Scientist: The target is a HicB family protein from Tannerella: MTQIEIILERSKDFWWAYSTNVEGINGGGETEEAARREVLQCIELQKELGNLSAHETYKPVFHYAAVELCAY

The starting antibody Fv, numbered sequentially along each chain, is: VH: QVQLQQSGPRLVRPSQTLSLTCAISGDSIYKSGIYWSWIRQSPSRGLEWLGRTPDSSSGPNDYAVSVKSRITVNPDTSRNQFTLQLNSVTPEDTALYYCARAEKEGPYLTLDYWGQGTLVTVSS VL: QSALTQPASVSGSPGQSITISCTGTSSDIGLVNYVTWYQQHPDKAPKVLLYYGTLRPSGVSSRFSGSKSGNTASLTISGLQAEDQADYHCSSYLRSIGHVFGGGTKLTVL

Folding the sequences together gives this model.
């Protein structure tokens, strides 16, 4: 089982979801839920294209991007 | 307003070094999430990214594999400019050269401000 | 082969809608879930039209819109106007490669 590390990042009322360890795994949307859905669909598409093994199990692991340190 | 002004020679002989300068106004080198880039455009290869500066003074430049052995990009914070040096040029390096700013959003860099372009001909 | 494939040319009449495709076909690139679209008029530098497939910078007409289906991103221009005659480039970004551009599409307005 291969883990796919995914960063969720919000900027300017838009959410990005993108992998830090598997290139080409990206998603986004106006909500966090849309970004999560899109990046998971991206994994499935990469399997269809042959860039990821169709027979291997991939576990997405989501992390939020670090908040810049103004108030926190 | 960010503006990029290019300068440099327009004719270079084969085997010589192509050298171009991009002067920045309205922004600065070594600004987090901001990268200063060189791109070229030719009829045979279209738009082609060549390299960029880091967004901090401690980071490395990044170069396209196709030119990595021949390219140097030199930031100059005192003049607020950066240069392209491409060594050992051949006629295949004839192209319209652009400098551009790249801004990071999520996983992407977007080339949002471009210089005016410099057509460089490599010919005997 | 180019990692991003665009048609070499498309044409349309004023008032019509046209669509320009950008398809990822290389194992090195993989997905074109969302791309950056640039418009380039003759003798001008490219200008960002859409980024991340669908987001429009301030000042870009809502006649320009983006979408995707599978590994193909699309730029749609509605209400075609003469000034839309230009070259259109799709671009993606990969950490390991840098910026990758499609071959470009010349739009002719008839």

All structures and binding effects here are computed predictions, not measurements.

What happens with VH G106K in CDR-H3 and VL L31P in CDR-L1?

Colleague: The pair is expected to hurt badly. In the parent, VH G106 grazes target E9, W16 and Y18, while VL L31 brushes target L45 and Q46. The variant cannot be placed reliably, so its contacts are unknown. Lysine may crowd the interface, or proline may distort its loop.

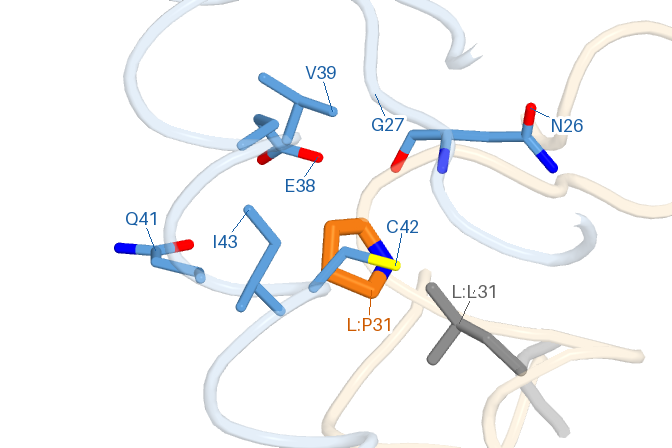
VL L31P is overlaid on the parent's pose near target N26, E38 and C42, with the old side chain gray, the new one orange and target residues blue. Here and below, any dashes link polar atoms that lie close in one sampled model; some don't hold up in repeat predictions, and the text doesn't count them.

Scientist: What about VH Y108Q with VL L55Y in CDR-L2?

Colleague: Predicted binding hardly changes, so the parent stays. Glutamine rests against target W16 as tyrosine does, suggesting that a ring is optional there. VL 55 loses its packing with target F14, while VL Y34 gains a hydrogen bond to the target G28 backbone, perhaps compensating.

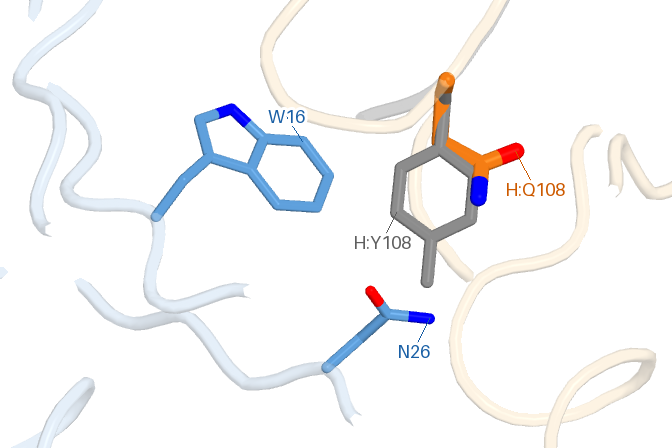
VH Y108Q is shown beside target W16 and N26.

Scientist: And VH G106D with VL S27T and Y34F in CDR-L1?

Colleague: These are predicted to impair binding severely, leaving no dependable pose. Phenylalanine lacks the hydroxyl that lets VL Y34 hydrogen-bond to target E38, and aspartate could put negative charge near target E9. VL S27 only skims target N51 in the parent. The blame cannot be divided.

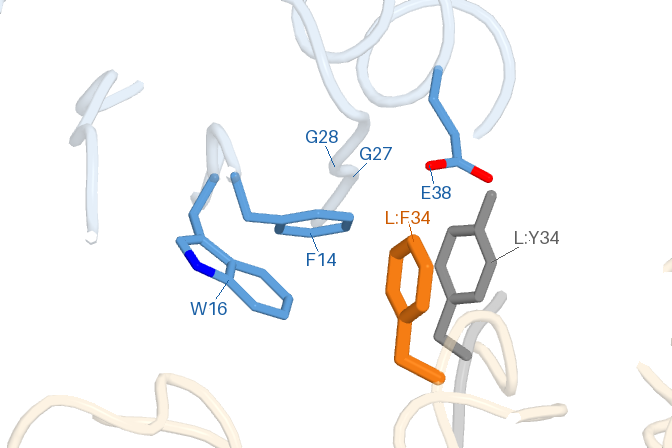
VL Y34F appears with target F14, W16 and E38.

Scientist: How does VH G106A fare with VL L94M in CDR-L3?

Colleague: It is expected to reduce affinity sharply. The parent's VL L94 lies against target E23, but the variant's placement is uncertain. With VH 106 changed again, I suspect that even a methyl group is too much there, or that the loop needs glycine's backbone freedom.

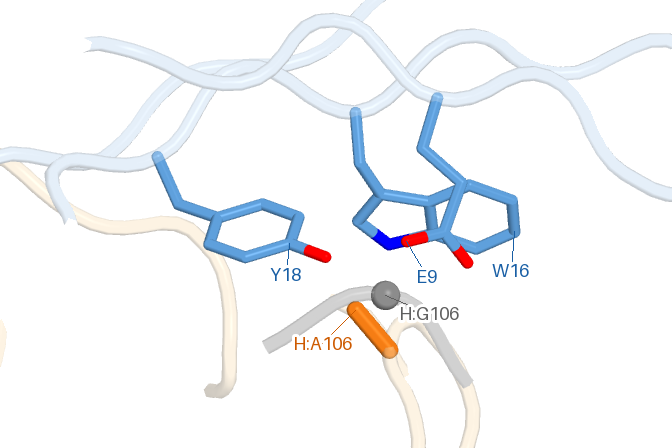
VH G106A is superimposed on the parent's pose near target E9, W16 and Y18.

Scientist: What do VL D28G and G30L do in CDR-L1?

Colleague: They are expected to help, and this variant becomes the parent. VL 28 goes from no stable contact to grazing target N51, while VL 30 loses a faint contact with target Q46. Elsewhere, hydrogen bonds appear from VH Y108 to target N26 and from VL Y34 to the target G28 backbone. The benefit may be indirect, through a change in how the loop settles.

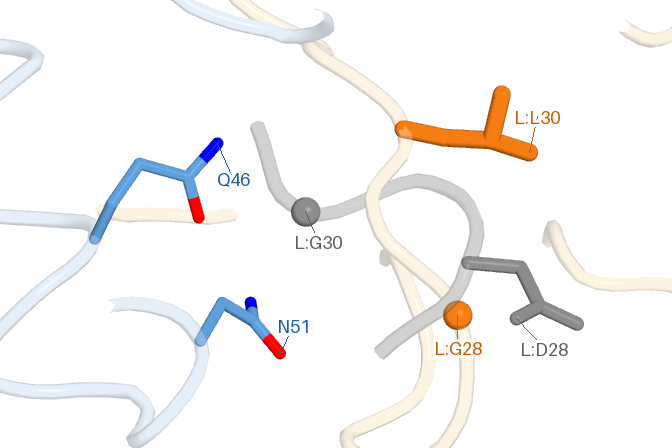
VL D28G and G30L are drawn with target Q46 and N51.

Scientist: Suppose we add VL G28W and L94Y?

Colleague: Expected affinity is about level, and neither is kept. Tryptophan still only brushes target N51, and tyrosine leans on target E23 as leucine does. VL L31 and V32 gain contacts, but VH Y108 loses its hydrogen bond to target N26. The larger rings seem to add little.

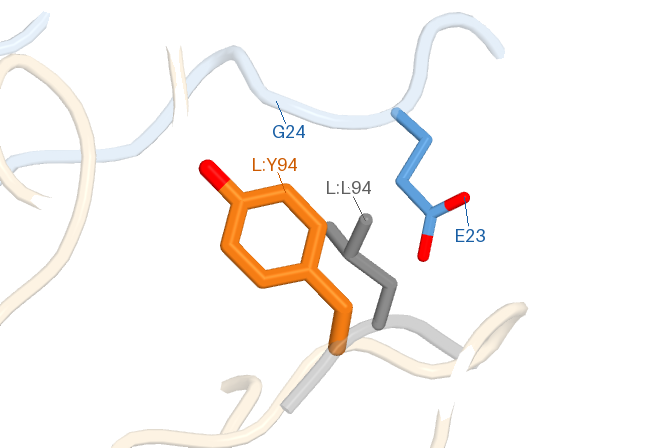
VL L94Y is shown near target E23 and G24.

Scientist: What about VL I29V, L31F and Y34M, all in CDR-L1?

Colleague: Binding is predicted to be much the same, so the parent stands. Light touches become firmer packing, with valine on target E23 and phenylalanine on target N26 and C42. Methionine still meets target W16 and G27 but gives up tyrosine's hydrogen bonds to target G28 and E38. VH K104 also loses its salt bridge to target E9, so gains and losses may cancel.

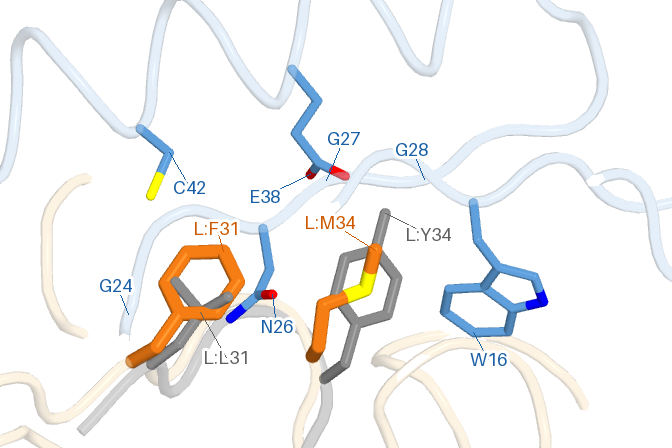
VL Y34M and L31F appear among target W16, N26, E38 and C42.

Scientist: And VH P107L in CDR-H3 with VL L31Y?

Colleague: That combination is expected to hurt greatly. The parent's proline nestles against target W16, Y18 and N26, whereas VL L31 just reaches target G24 and C42. No reliable pose emerges for the variant. Losing proline's compact, rigid ring is a plausible cause, though the tyrosine may contribute.

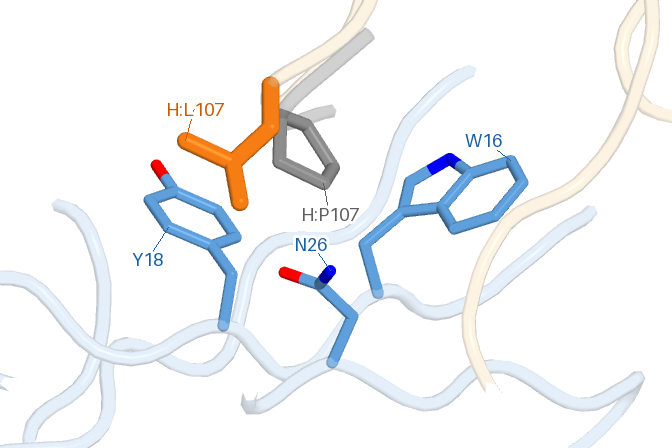
VH P107L is drawn beside target W16, Y18 and N26.

Scientist: How about VH Y108R with VL L31G and L94Y?

Colleague: This variant is predicted to impair binding heavily. Arginine finds no stable partner, forfeiting tyrosine's packing on target W16 and N26 and its hydrogen bond to the latter. The VH K104 salt bridge to target E9 also goes. VL 31 remains marginal, and VL Y94 covers target E23 and G24. Since VL L94Y appears in a neutral variant too, I suspect the arginine, without excluding the glycine.

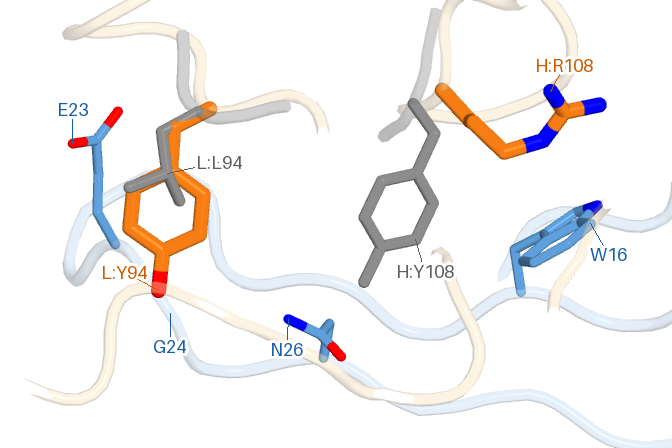
VH Y108R and VL L94Y are shown with target W16, E23, G24 and N26.

Scientist: What comes of VH G106I with VL Y52L in CDR-L2?

Colleague: Together they are expected to reduce affinity steeply, and the new contacts cannot be trusted. Isoleucine adds branched bulk where glycine approaches target W16 and Y18, while leucine replaces an aromatic ring resting on that same tryptophan. Either could be responsible.

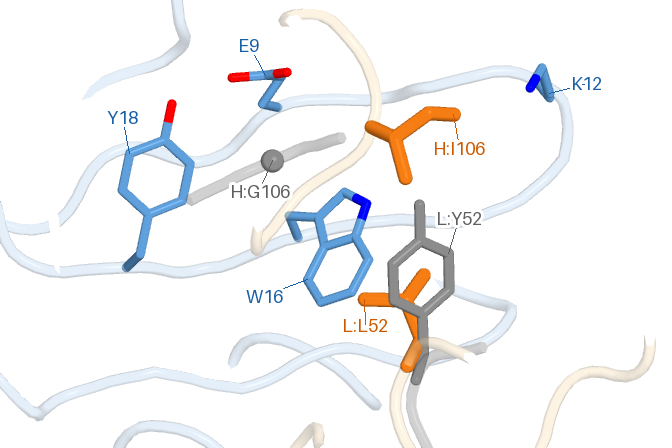
VH G106I and VL Y52L are overlaid on the parent's pose near target E9, K12, W16 and Y18.

Scientist: And VH G106M with VL I29Y?

Colleague: These are also expected to hurt badly, with no clear binding pose. VL I29 lightly touches target E23, G24, Q46 and N51, and tyrosine might not fit there. Still, charged, small, branched and flexible replacements at VH 106 all accompany large losses, which points to the glycine, although it never changes alone.

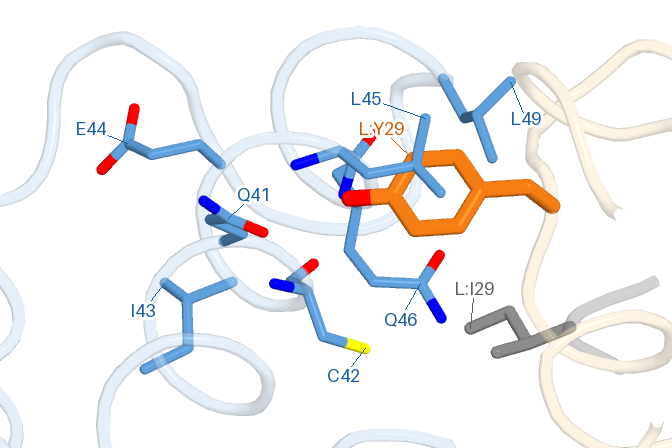
VL I29Y is superimposed on the parent's pose near target C42, L45, Q46 and L49.

Scientist: What about VH S57P in CDR-H2, VL Y34T, and VL T54Y in CDR-L2?

Colleague: They are predicted to improve binding, and all three enter the parent. VL 34 trades tyrosine's broad contacts with target F14, W16, G27, G28 and E38 for threonine packing on target N26. VL Y52 now reaches target F14 and G27 and hydrogen-bonds to the target G28 backbone, perhaps using the vacated space. VL 54, previously unengaged, lays its new ring against target F14. VH E105 loses a hydrogen bond to target S11. VH 57 has no lasting contact either way, so its role is unexplained.

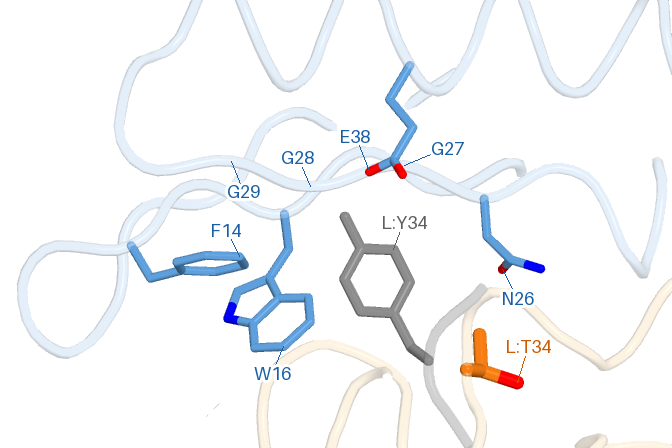
VL Y34T appears with target F14, W16, N26 and E38.

Scientist: How do VH E105V and Y108M in CDR-H3 compare?

Colleague: The pair is expected to enhance affinity and is carried forward. Valine replaces a salt bridge to target K12 with packing on K12 and W16. Methionine keeps contact with target W16 but drops the hydrogen bond to target N26. Meanwhile, VH K104 gains a hydrogen bond to target Y18, and VL R95 gains one to the target S19 backbone. Nonpolar cover probably suits the tryptophan, though neither substitution is isolated.

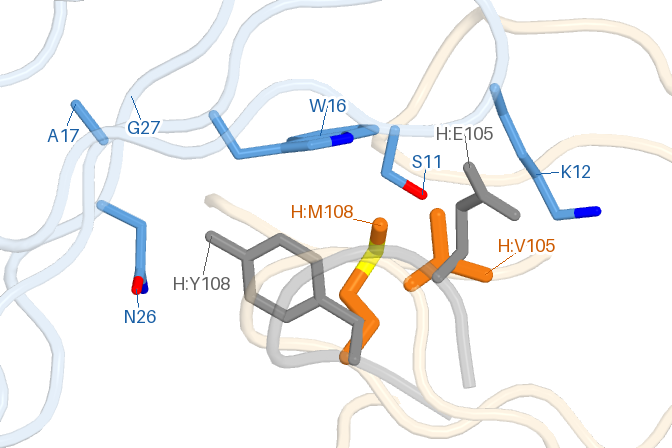
VH E105V and Y108M are drawn with target K12, W16 and N26.

Scientist: What of VH E103D in CDR-H3 and VL R95K in CDR-L3?

Colleague: No real change in binding is predicted, and the parent is retained. Aspartate preserves the salt bridge to target K12. Lysine keeps the main-chain hydrogen bond to target E23 but loses arginine's bond to the target S19 backbone, apparently at little cost.

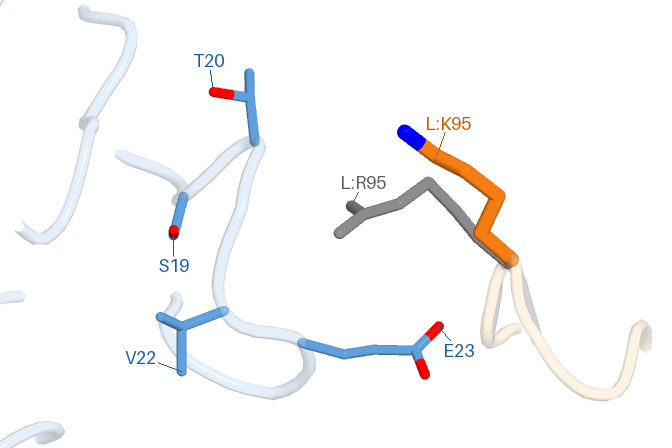
VL R95K is shown beside target S19, T20, V22 and E23.

Scientist: And VL G28I with N33D in CDR-L1?

Colleague: Modelled affinity holds roughly steady, so neither is adopted. Hydrogen bonds from the VL G28 backbone to target N51 and from VL N33 to target N26 both fade to glancing contacts. The contacts alone do not explain why this costs so little.

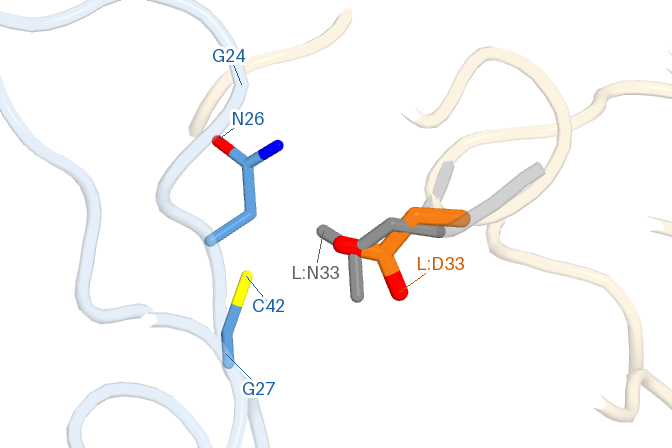
VL N33D appears near target N26 and C42.

Scientist: What happens with VH P107Y plus VL G28Q and L55M?

Colleague: They are predicted to impair binding and are left out. Tyrosine retains proline's contacts with target Y18 and N26 but loses W16. Glutamine gives up the backbone hydrogen bond to target N51, while methionine covers target F14 and W16 as leucine does. Other contacts shift too, including VL L30 leaving target L45. Because other replacements of VL G28 appear tolerated, losing the proline seems the likeliest cause.

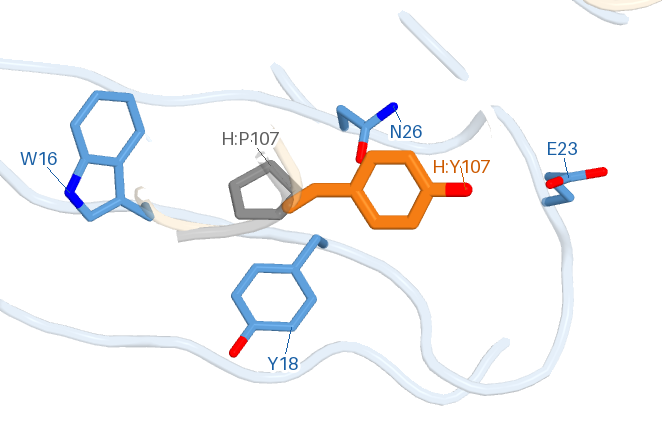
VH P107Y is drawn with target W16, Y18, E23 and N26.

Scientist: Which design is best overall?

Colleague: The one carrying VH S57P, E105V and Y108M with VL D28G, G30L, Y34T and T54Y. Together these are predicted to improve binding greatly over the start, with a confidently modelled interface. Its sequence is: VH: QVQLQQSGPRLVRPSQTLSLTCAISGDSIYKSGIYWSWIRQSPSRGLEWLGRTPDSPSGPNDYAVSVKSRITVNPDTSRNQFTLQLNSVTPEDTALYYCARAEKVGPMLTLDYWGQGTLVTVSS VL: QSALTQPASVSGSPGQSITISCTGTSSGILLVNTVTWYQQHPDKAPKVLLYYGYLRPSGVSSRFSGSKSGNTASLTISGLQAEDQADYHCSSYLRSIGHVFGGGTKLTVL

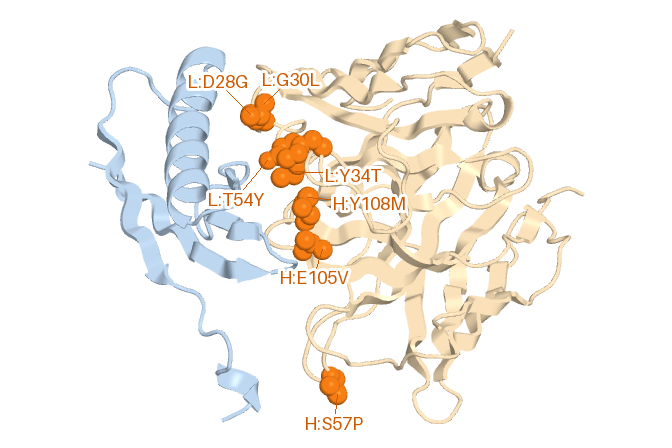
The whole final complex shows the target in pale blue and the binder in pale orange, with side chains that differ from the start as orange spheres.

Scientist: So what does this target want from a binder?

Colleague: The predictions favor nonpolar and aromatic cover over the target's strand residues F14, W16 and Y18. VH V105, P107 and M108 supply it, along with VL Y51, Y52 and L55. A small threonine at VL 34 appears to leave room for VL Y52 to hydrogen-bond to target G28 and E38.

Around that patch they favor complementary charges, with an acid at VH 103 for target K12 and lysine at VH 104 for target E9. VL L94, R95 and S96 hold target E23 through packing and hydrogen bonds.

They argue for keeping glycine at VH 106 and proline at VH 107, and for avoiding arginine at VH 108, although each inference rests on combined substitutions. Extra bulk at VL 28 or 94 brings no evident predicted gain.